Biochemist: The target is a YchJ-like middle NTF2-like domain-containing protein from Bradymonadales. How does an antibody grip a site where aromatic side chains lie among so many charged and polar ones?

Structural biologist: It has to cover the greasy patches while finding partners for the polar groups it buries. All the structures and binding outcomes here are computed, not measured.

Biochemist: The target sequence is: MRRRTCPCSSNQPAALCCGKYHRGLPAPNPEALMRSRFSAYARGLVDYVIDTTLPESPQAKPERASWRRELLAYCKATDFVELRVLHTEWEPGQSEGFVTFKATLIQDRQPFSFTERSRFELKTLPGQKGDPRWYYAEGEELEEGV

The starting Fv, numbered sequentially along each chain, is: VH: QVQLQQSDAELVKPGASVKISCKASGYAFEYYYHHWAKQKPEQGLEWIGYILPLLNTVKYNEKFKGKATLTADKSSSTAYMQLNSLTSEDSAVYFCKRNNNTHWGQGTTLTVSS VL: DIQMTQSPASLSVSVGETVTITCRASENVGNALAWYQQKQGKSPQLLVYAASNLADGVPSRFSGSGSGTQYSLKINSLQSEDFGSYYCQHADSLPYTFGGGTRLEIK

Co-folded model of the target and the binder:
Amino acid sequence: MRRRTCPCSSNQPAALCCGKYHRGLPAPNPEALMRSRFSAYARGLVDYVIDTTLPESPQAKPERASWRRELLAYCKATDFVELRVLHTEWEPGQSEGFVTFKATLIQDRQPFSFTERSRFELKTLPGQKGDPRWYYAEGEELEEGV
Amino acid sequence: QVQLQQSDAELVKPGASVKISCKASGYAFEYYYHHWAKQKPEQGLEWIGYILPLLNTVKYNEKFKGKATLTADKSSSTAYMQLNSLTSEDSAVYFCKRNNNTHWGQGTTLTVSS
Amino acid sequence: DIQMTQSPASLSVSVGETVTITCRASENVGNALAWYQQKQGKSPQLLVYAASNLADGVPSRFSGSGSGTQYSLKINSLQSEDFGSYYCQHADSLPYTFGGGTRLEIK
């Protein structure tokens, strides 16, 4: 398997795709954040997932140490095989955006895929220095057919 | 050993609600997708939805939105499915399973008496 | 919704015969396809995952094949314990639809 290409399915080397965001470069838009979070799950980079989750998100947990352990266990139980971005709803200047995607995962050797519309917010969190950053807010249910 | 133990058979009246439980053991419950399926006699299986407790993620078959509500309790390692506004069409055996497809609960028979 | 058309709906066969059950998907489901066996009064049990891989403990007389929209489960040299119902299910998109099932009866 070509494990040198980015897990986000861009067909680029990870270091030149999502890897730069994992090393600290802010994702410039909702799609880049979606791709980098998927890649982070695939690589077990759980601190990136935590740091890019909006504190108000239903996925956010109150204690980081236990949240980190849970995410690591989930990443070990799950292969993140393929991401296909279907649609992006965002224009420069907007502080909210949506990415509709199809993800293929494997747990215990059986592949399964689903489509989700994820909401992202551009925000400056309390205590954050520098420019606003994109955060994952929540997943929304999709009607079939995207 | 991975086990999924479902609650006992239910006999209920039309219009009532029921909550079926699926208690997991032998694995780290919150990290796996848990699915529910319905099977009526002489009819096949229908997929209802899944829940991933870790991420608070629930997805439904559109046919069952408003009928079924999926929840999970991480502290008891138990998934739940509530069925509302019951009619005779809801009489069936309901199964829970883990995403790996090899670990199913034993089934819970629901009978809605008219 | 992706529809899974399973055939035949029922079949009566003798021990030792070879049986093929098919599922046709209304859309490409790739290898996100499983086969289950269900004995009367029991939960379904996995036979095949990822279209063609036998689940642990499943006898080698079972085999799965297919891709795209056409899938088959083959049982060589049928045994008396193979009677029951068989279902395919895809997991390519929500909802994860099952085939209508095949009831296999032993003469």

The best design so far serves as the template. True or false: heavy Y31->L / Y32->F / N100->G strengthens binding.

Structural biologist: True, predicted binding improves, and this becomes the template. Heavy L31 keeps the tyrosine's packing on target A73 and Y74 but leaves E70, while F32 still meets target Q107 but leaves A77. Heavy 100 trades packing on target D108 for a backbone hydrogen bond to Q110. Glycine may let the loop settle closer, though no change is tested alone.

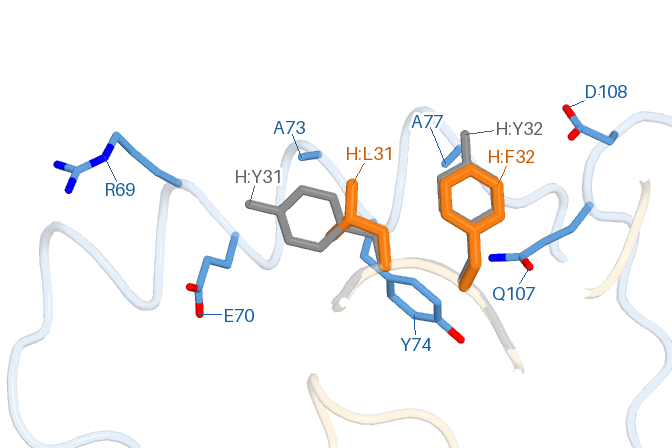
Heavy Y31->L / Y32->F near target A73, Y74 and Q107, with old side chains gray, new ones orange and target residues blue. The close-ups each come from a single predicted structure, whose polar contacts are dashed; the text follows the consensus of the predictions, so the two can differ.

Biochemist: Would heavy E30->D / N101->S with light Y96->R compromise the hold?

Structural biologist: Yes, the predicted hold weakens. Heavy D30 still faces the like charge of target E70, and heavy 101 loses only glancing contacts. Light R96 keeps the hydrogen bond to target S113's backbone, so the contacts don't explain the decline.

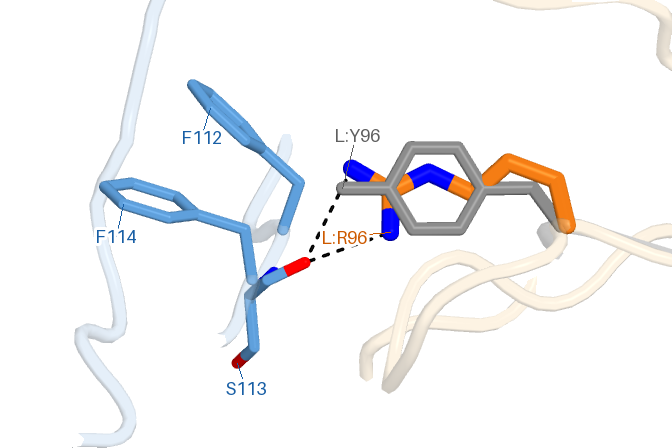
Light Y96->R beside target F112, S113 and F114.

Biochemist: If I skip heavy Y33->D / V58->H / G100->V, do I miss a better binder?

Structural biologist: No, predicted binding is about the same. Heavy 33 loses its hydrogen bond to target Y74 and most of its packing on Q107 and F112. Heavy H58 only grazes the target, and V100 packs on target Q110 instead of hydrogen bonding. A new bond from heavy N99 to target Q107 may compensate.

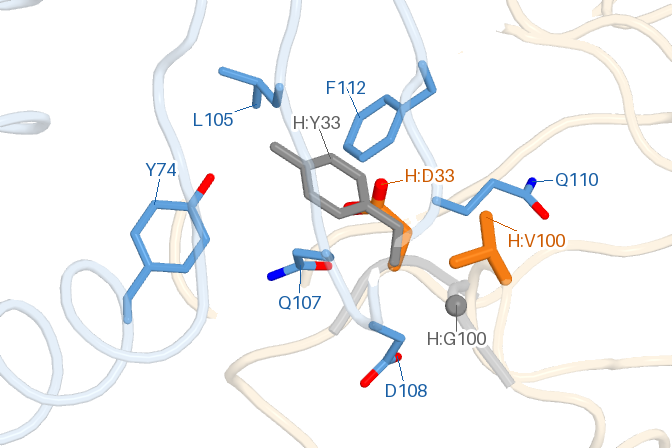
Heavy Y33->D / G100->V with target Y74, Q107, Q110 and F112.

Biochemist: Claim: heavy F32->S / G100->R with light Y96->T beats the template. Agree?

Structural biologist: Disagree; it is predicted to bind far worse, with no reliable pose to inspect. Removing the rings that met target Q107 and S113 while putting arginine in place of glycine may disrupt the fit.

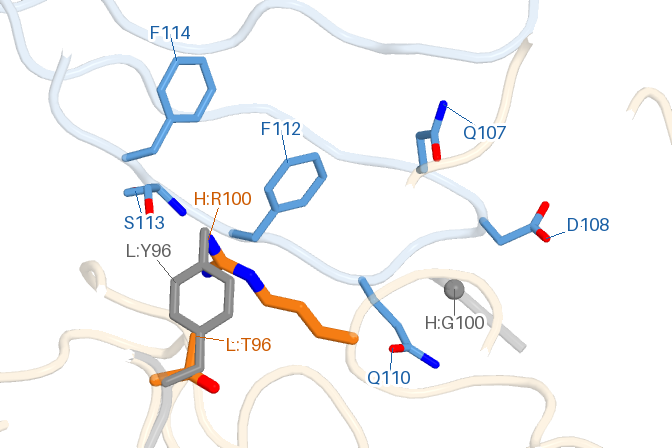
Heavy G100->R and light Y96->T, laid onto the template's pose, near target Q110 and S113.

Biochemist: True or false: heavy L31->W / L52->V / L55->F tightens binding.

Structural biologist: False; predicted binding weakens. Heavy W31 and F55 reach further, to target A77 and Y41 respectively, but the shorter V52 loses target Y74. Heavy K59's salt bridge to target E116 and light L94's packing on target F114 also go, suggesting the reshaped patch shifts the fit.

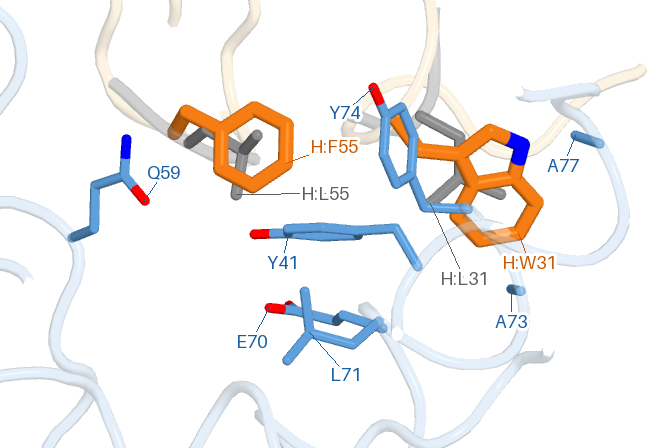
Heavy L31->W / L55->F around target Y41, Y74 and A77.

Biochemist: Would heavy Y33->W / N56->Q / G100->S loosen the grip?

Structural biologist: Unlikely; the predicted grip stays about the same. Heavy W33 adds packing on target L105 and F114 but loses the hydrogen bond to Y74. Heavy Q56 still bonds to target P58's backbone, and S100 swaps the bond to target Q110 for packing on D108. The same K59 and L94 contacts disappear, perhaps cancelling any gain.

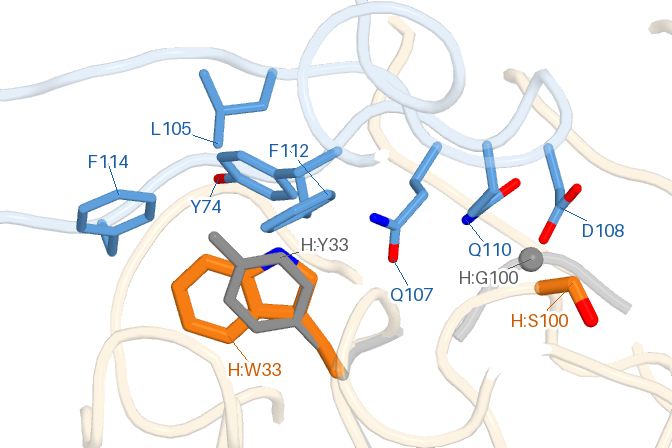
Heavy Y33->W / G100->S with target L105, D108, F112 and F114.

Biochemist: I'm tempted to drop heavy H34->T / N99->Q with light A55->E. Would I miss a better binder?

Structural biologist: Yes, it is predicted to bind better and becomes the template. Heavy Q99, a methylene longer, keeps target F112, adds packing on Q107 and hydrogen bonds to Q110's backbone. Light 55, previously out of contact, now forms a salt bridge with target R109, although light Y49 loses its hydrogen bond there. Heavy N101 gains backbone bonds with target D108. Heavy 34 makes no steady contact either way, but could act indirectly.

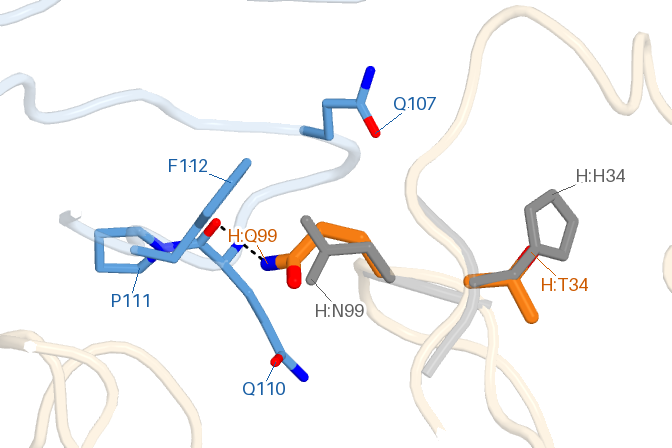
Heavy N99->Q / H34->T near target Q107, Q110 and F112.

Biochemist: Claim: heavy T102->K with light D56->S / S93->G is an improvement. Agree?

Structural biologist: Disagree; the prediction is about equal. Light 56 gives up its salt bridge to target R109, and heavy 102 and N101 lose touch with target D108. Light G93's new backbone bond to target S113, and light Y36's bond to target Q110, may offset that.

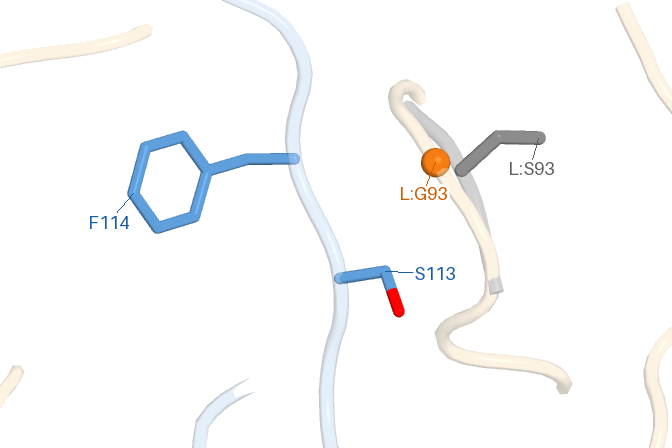
Light S93->G beside target S113 and F114.

Biochemist: True or false: heavy N56->L / G100->L with light Y49->K strengthens binding.

Structural biologist: False; modelled binding declines. Both leucines replace hydrogen bonds with packing, on target P58 and Q110 respectively, and heavy Y33 and Q99 lose contacts with target Q107. Light K49 gains a bond to target D108's backbone, but its positive charge may sit poorly against R109.

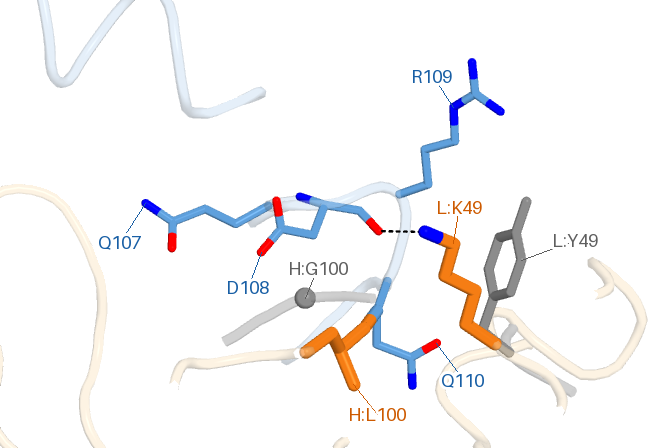
Light Y49->K and heavy G100->L at target D108, R109 and Q110.

Biochemist: Would heavy Y33->L / V58->H with light N31->F compromise the hold?

Structural biologist: Probably not; predicted binding is essentially unchanged. Heavy L33 loses target Y74 and L105 but keeps F112 and the backbone bond to Q107, while H58 remains peripheral. Light 31 goes from brushing target P111 to covering T104, I106 and P111, a hydrophobic gain that may balance the loss.

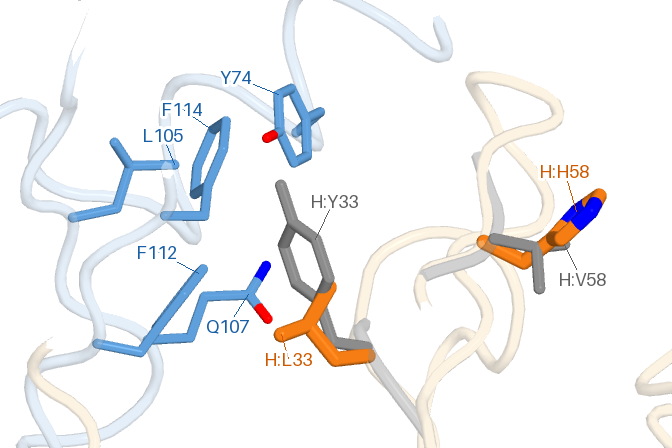
Heavy Y33->L / V58->H, with target Y74, Q107 and F112.

Biochemist: Would dropping heavy L55->T / G100->N / N101->H cost me a better binder?

Structural biologist: No, predicted binding falls sharply. Heavy T55 loses the leucine's packing on target Q59 and Y74. Heavy N100 forfeits the bond to target Q110, and H101 loses asparagine's contacts with target D108, R109 and Q110. Weakening two patches at once probably explains the size of the drop.

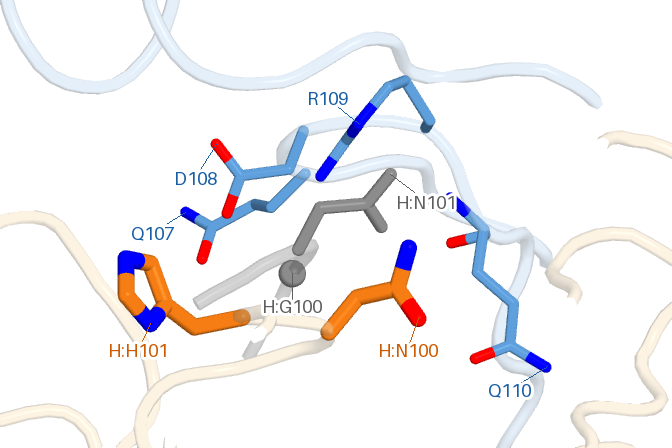
Heavy G100->N / N101->H beside target D108, R109 and Q110.

Biochemist: Claim: heavy F32->H with light A32->I / Y49->V outdoes the template. Agree?

Structural biologist: Disagree; they are predicted to bind about equally. Heavy H32 exchanges packing on target A77 and Q107 for a hydrogen bond to Q107. Light I32 now rests properly on target P111, and V49 still covers R109 and Q110, so that ring seems dispensable. Heavy N101, however, loses its bonds to target D108.

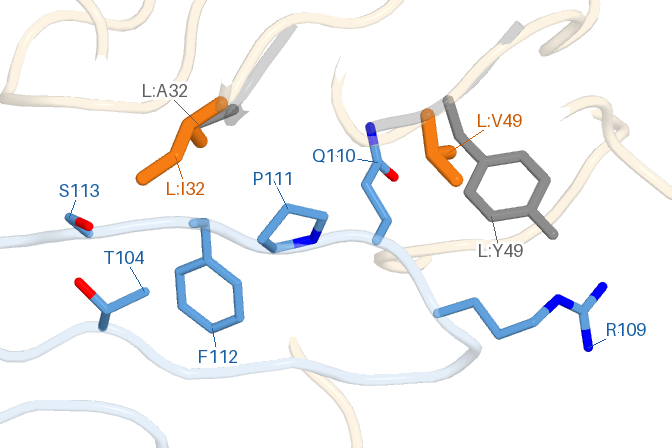
Light Y49->V / A32->I near target R109, Q110 and P111.

Biochemist: True or false: heavy Y33->V with light N31->D / Y49->P improves binding.

Structural biologist: False; computed binding hardly moves. Heavy V33 keeps only target F112 and the backbone bond to Q107. Light D31 still just skims target P111, and P49 keeps Q110 but loses R109. New contacts from heavy Y50 to target F112 and heavy K97 to target Q110 may compensate.

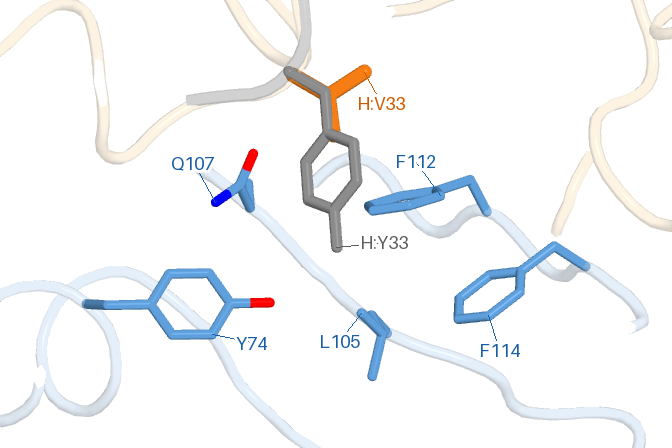
Heavy Y33->V among target Y74, L105, Q107 and F112.

Biochemist: Would heavy L31->Y / F32->I / G100->R weaken the hold?

Structural biologist: Yes, the predicted hold suffers. Heavy Y31 adds target A77, but I32 loses it and nearly leaves Q107. Heavy R100 trades the bond to target Q110 for packing on D108, without a salt bridge, and heavy R98 loses its own bridge there. Arginine may crowd the loop.

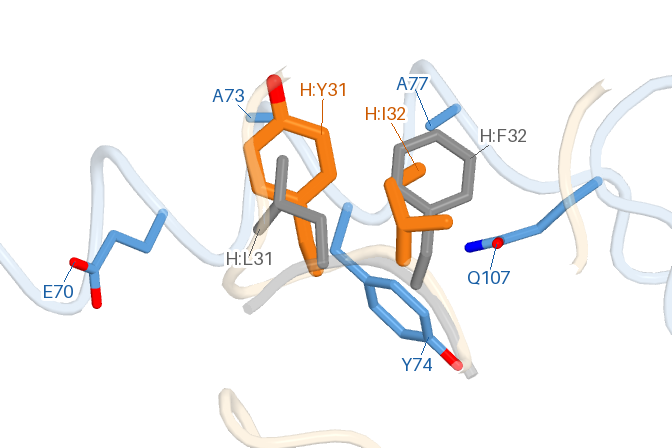
Heavy L31->Y / F32->I near target A73, Y74, A77 and Q107.

Biochemist: Which design comes out best overall?

Structural biologist: The one with heavy Y31->L / Y32->F / H34->T / N99->Q / N100->G and light A55->E, predicted to bind far better than the start, with a confidently modelled interface: VH: QVQLQQSDAELVKPGASVKISCKASGYAFELFYTHWAKQKPEQGLEWIGYILPLLNTVKYNEKFKGKATLTADKSSSTAYMQLNSLTSEDSAVYFCKRQGNTHWGQGTTLTVSS VL: DIQMTQSPASLSVSVGETVTITCRASENVGNALAWYQQKQGKSPQLLVYAASNLEDGVPSRFSGSGSGTQYSLKINSLQSEDFGSYYCQHADSLPYTFGGGTRLEIK

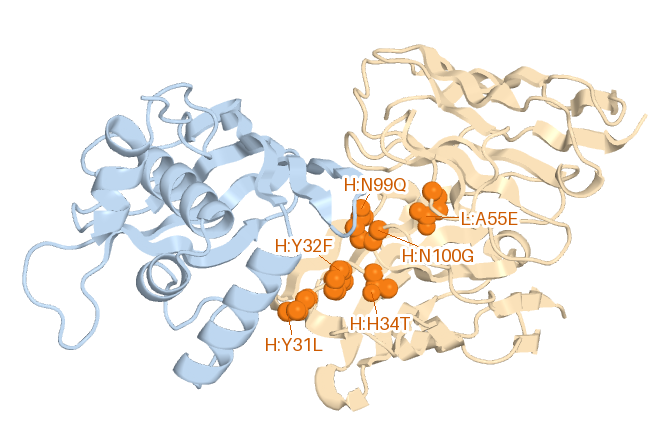
The final complex, target pale blue and binder pale orange, with side chains that differ from the start as orange spheres.

Biochemist: What does this target want from a binder?

Structural biologist: With the caveat that changes always come in groups, the predictions favor leucines at heavy 31, 52, 54 and 55 around target Y74, and a ring at heavy 32 against target Q107. For the target's D108 to Q110 stretch, they favor heavy R98, Q99, G100 and N101, supplying a salt bridge and hydrogen bonds, with an acid at light 55 facing R109. Light Y96 is worth keeping by target S113, whereas heavy 33 accepts varied side chains and light 49 accepts smaller nonpolar ones.

The designs predicted to bind worse suggest avoiding arginine, leucine or asparagine at heavy 100, lysine at light 49, and replacements for heavy L55 or light Y96. Extra contact alone does not guarantee a predicted gain.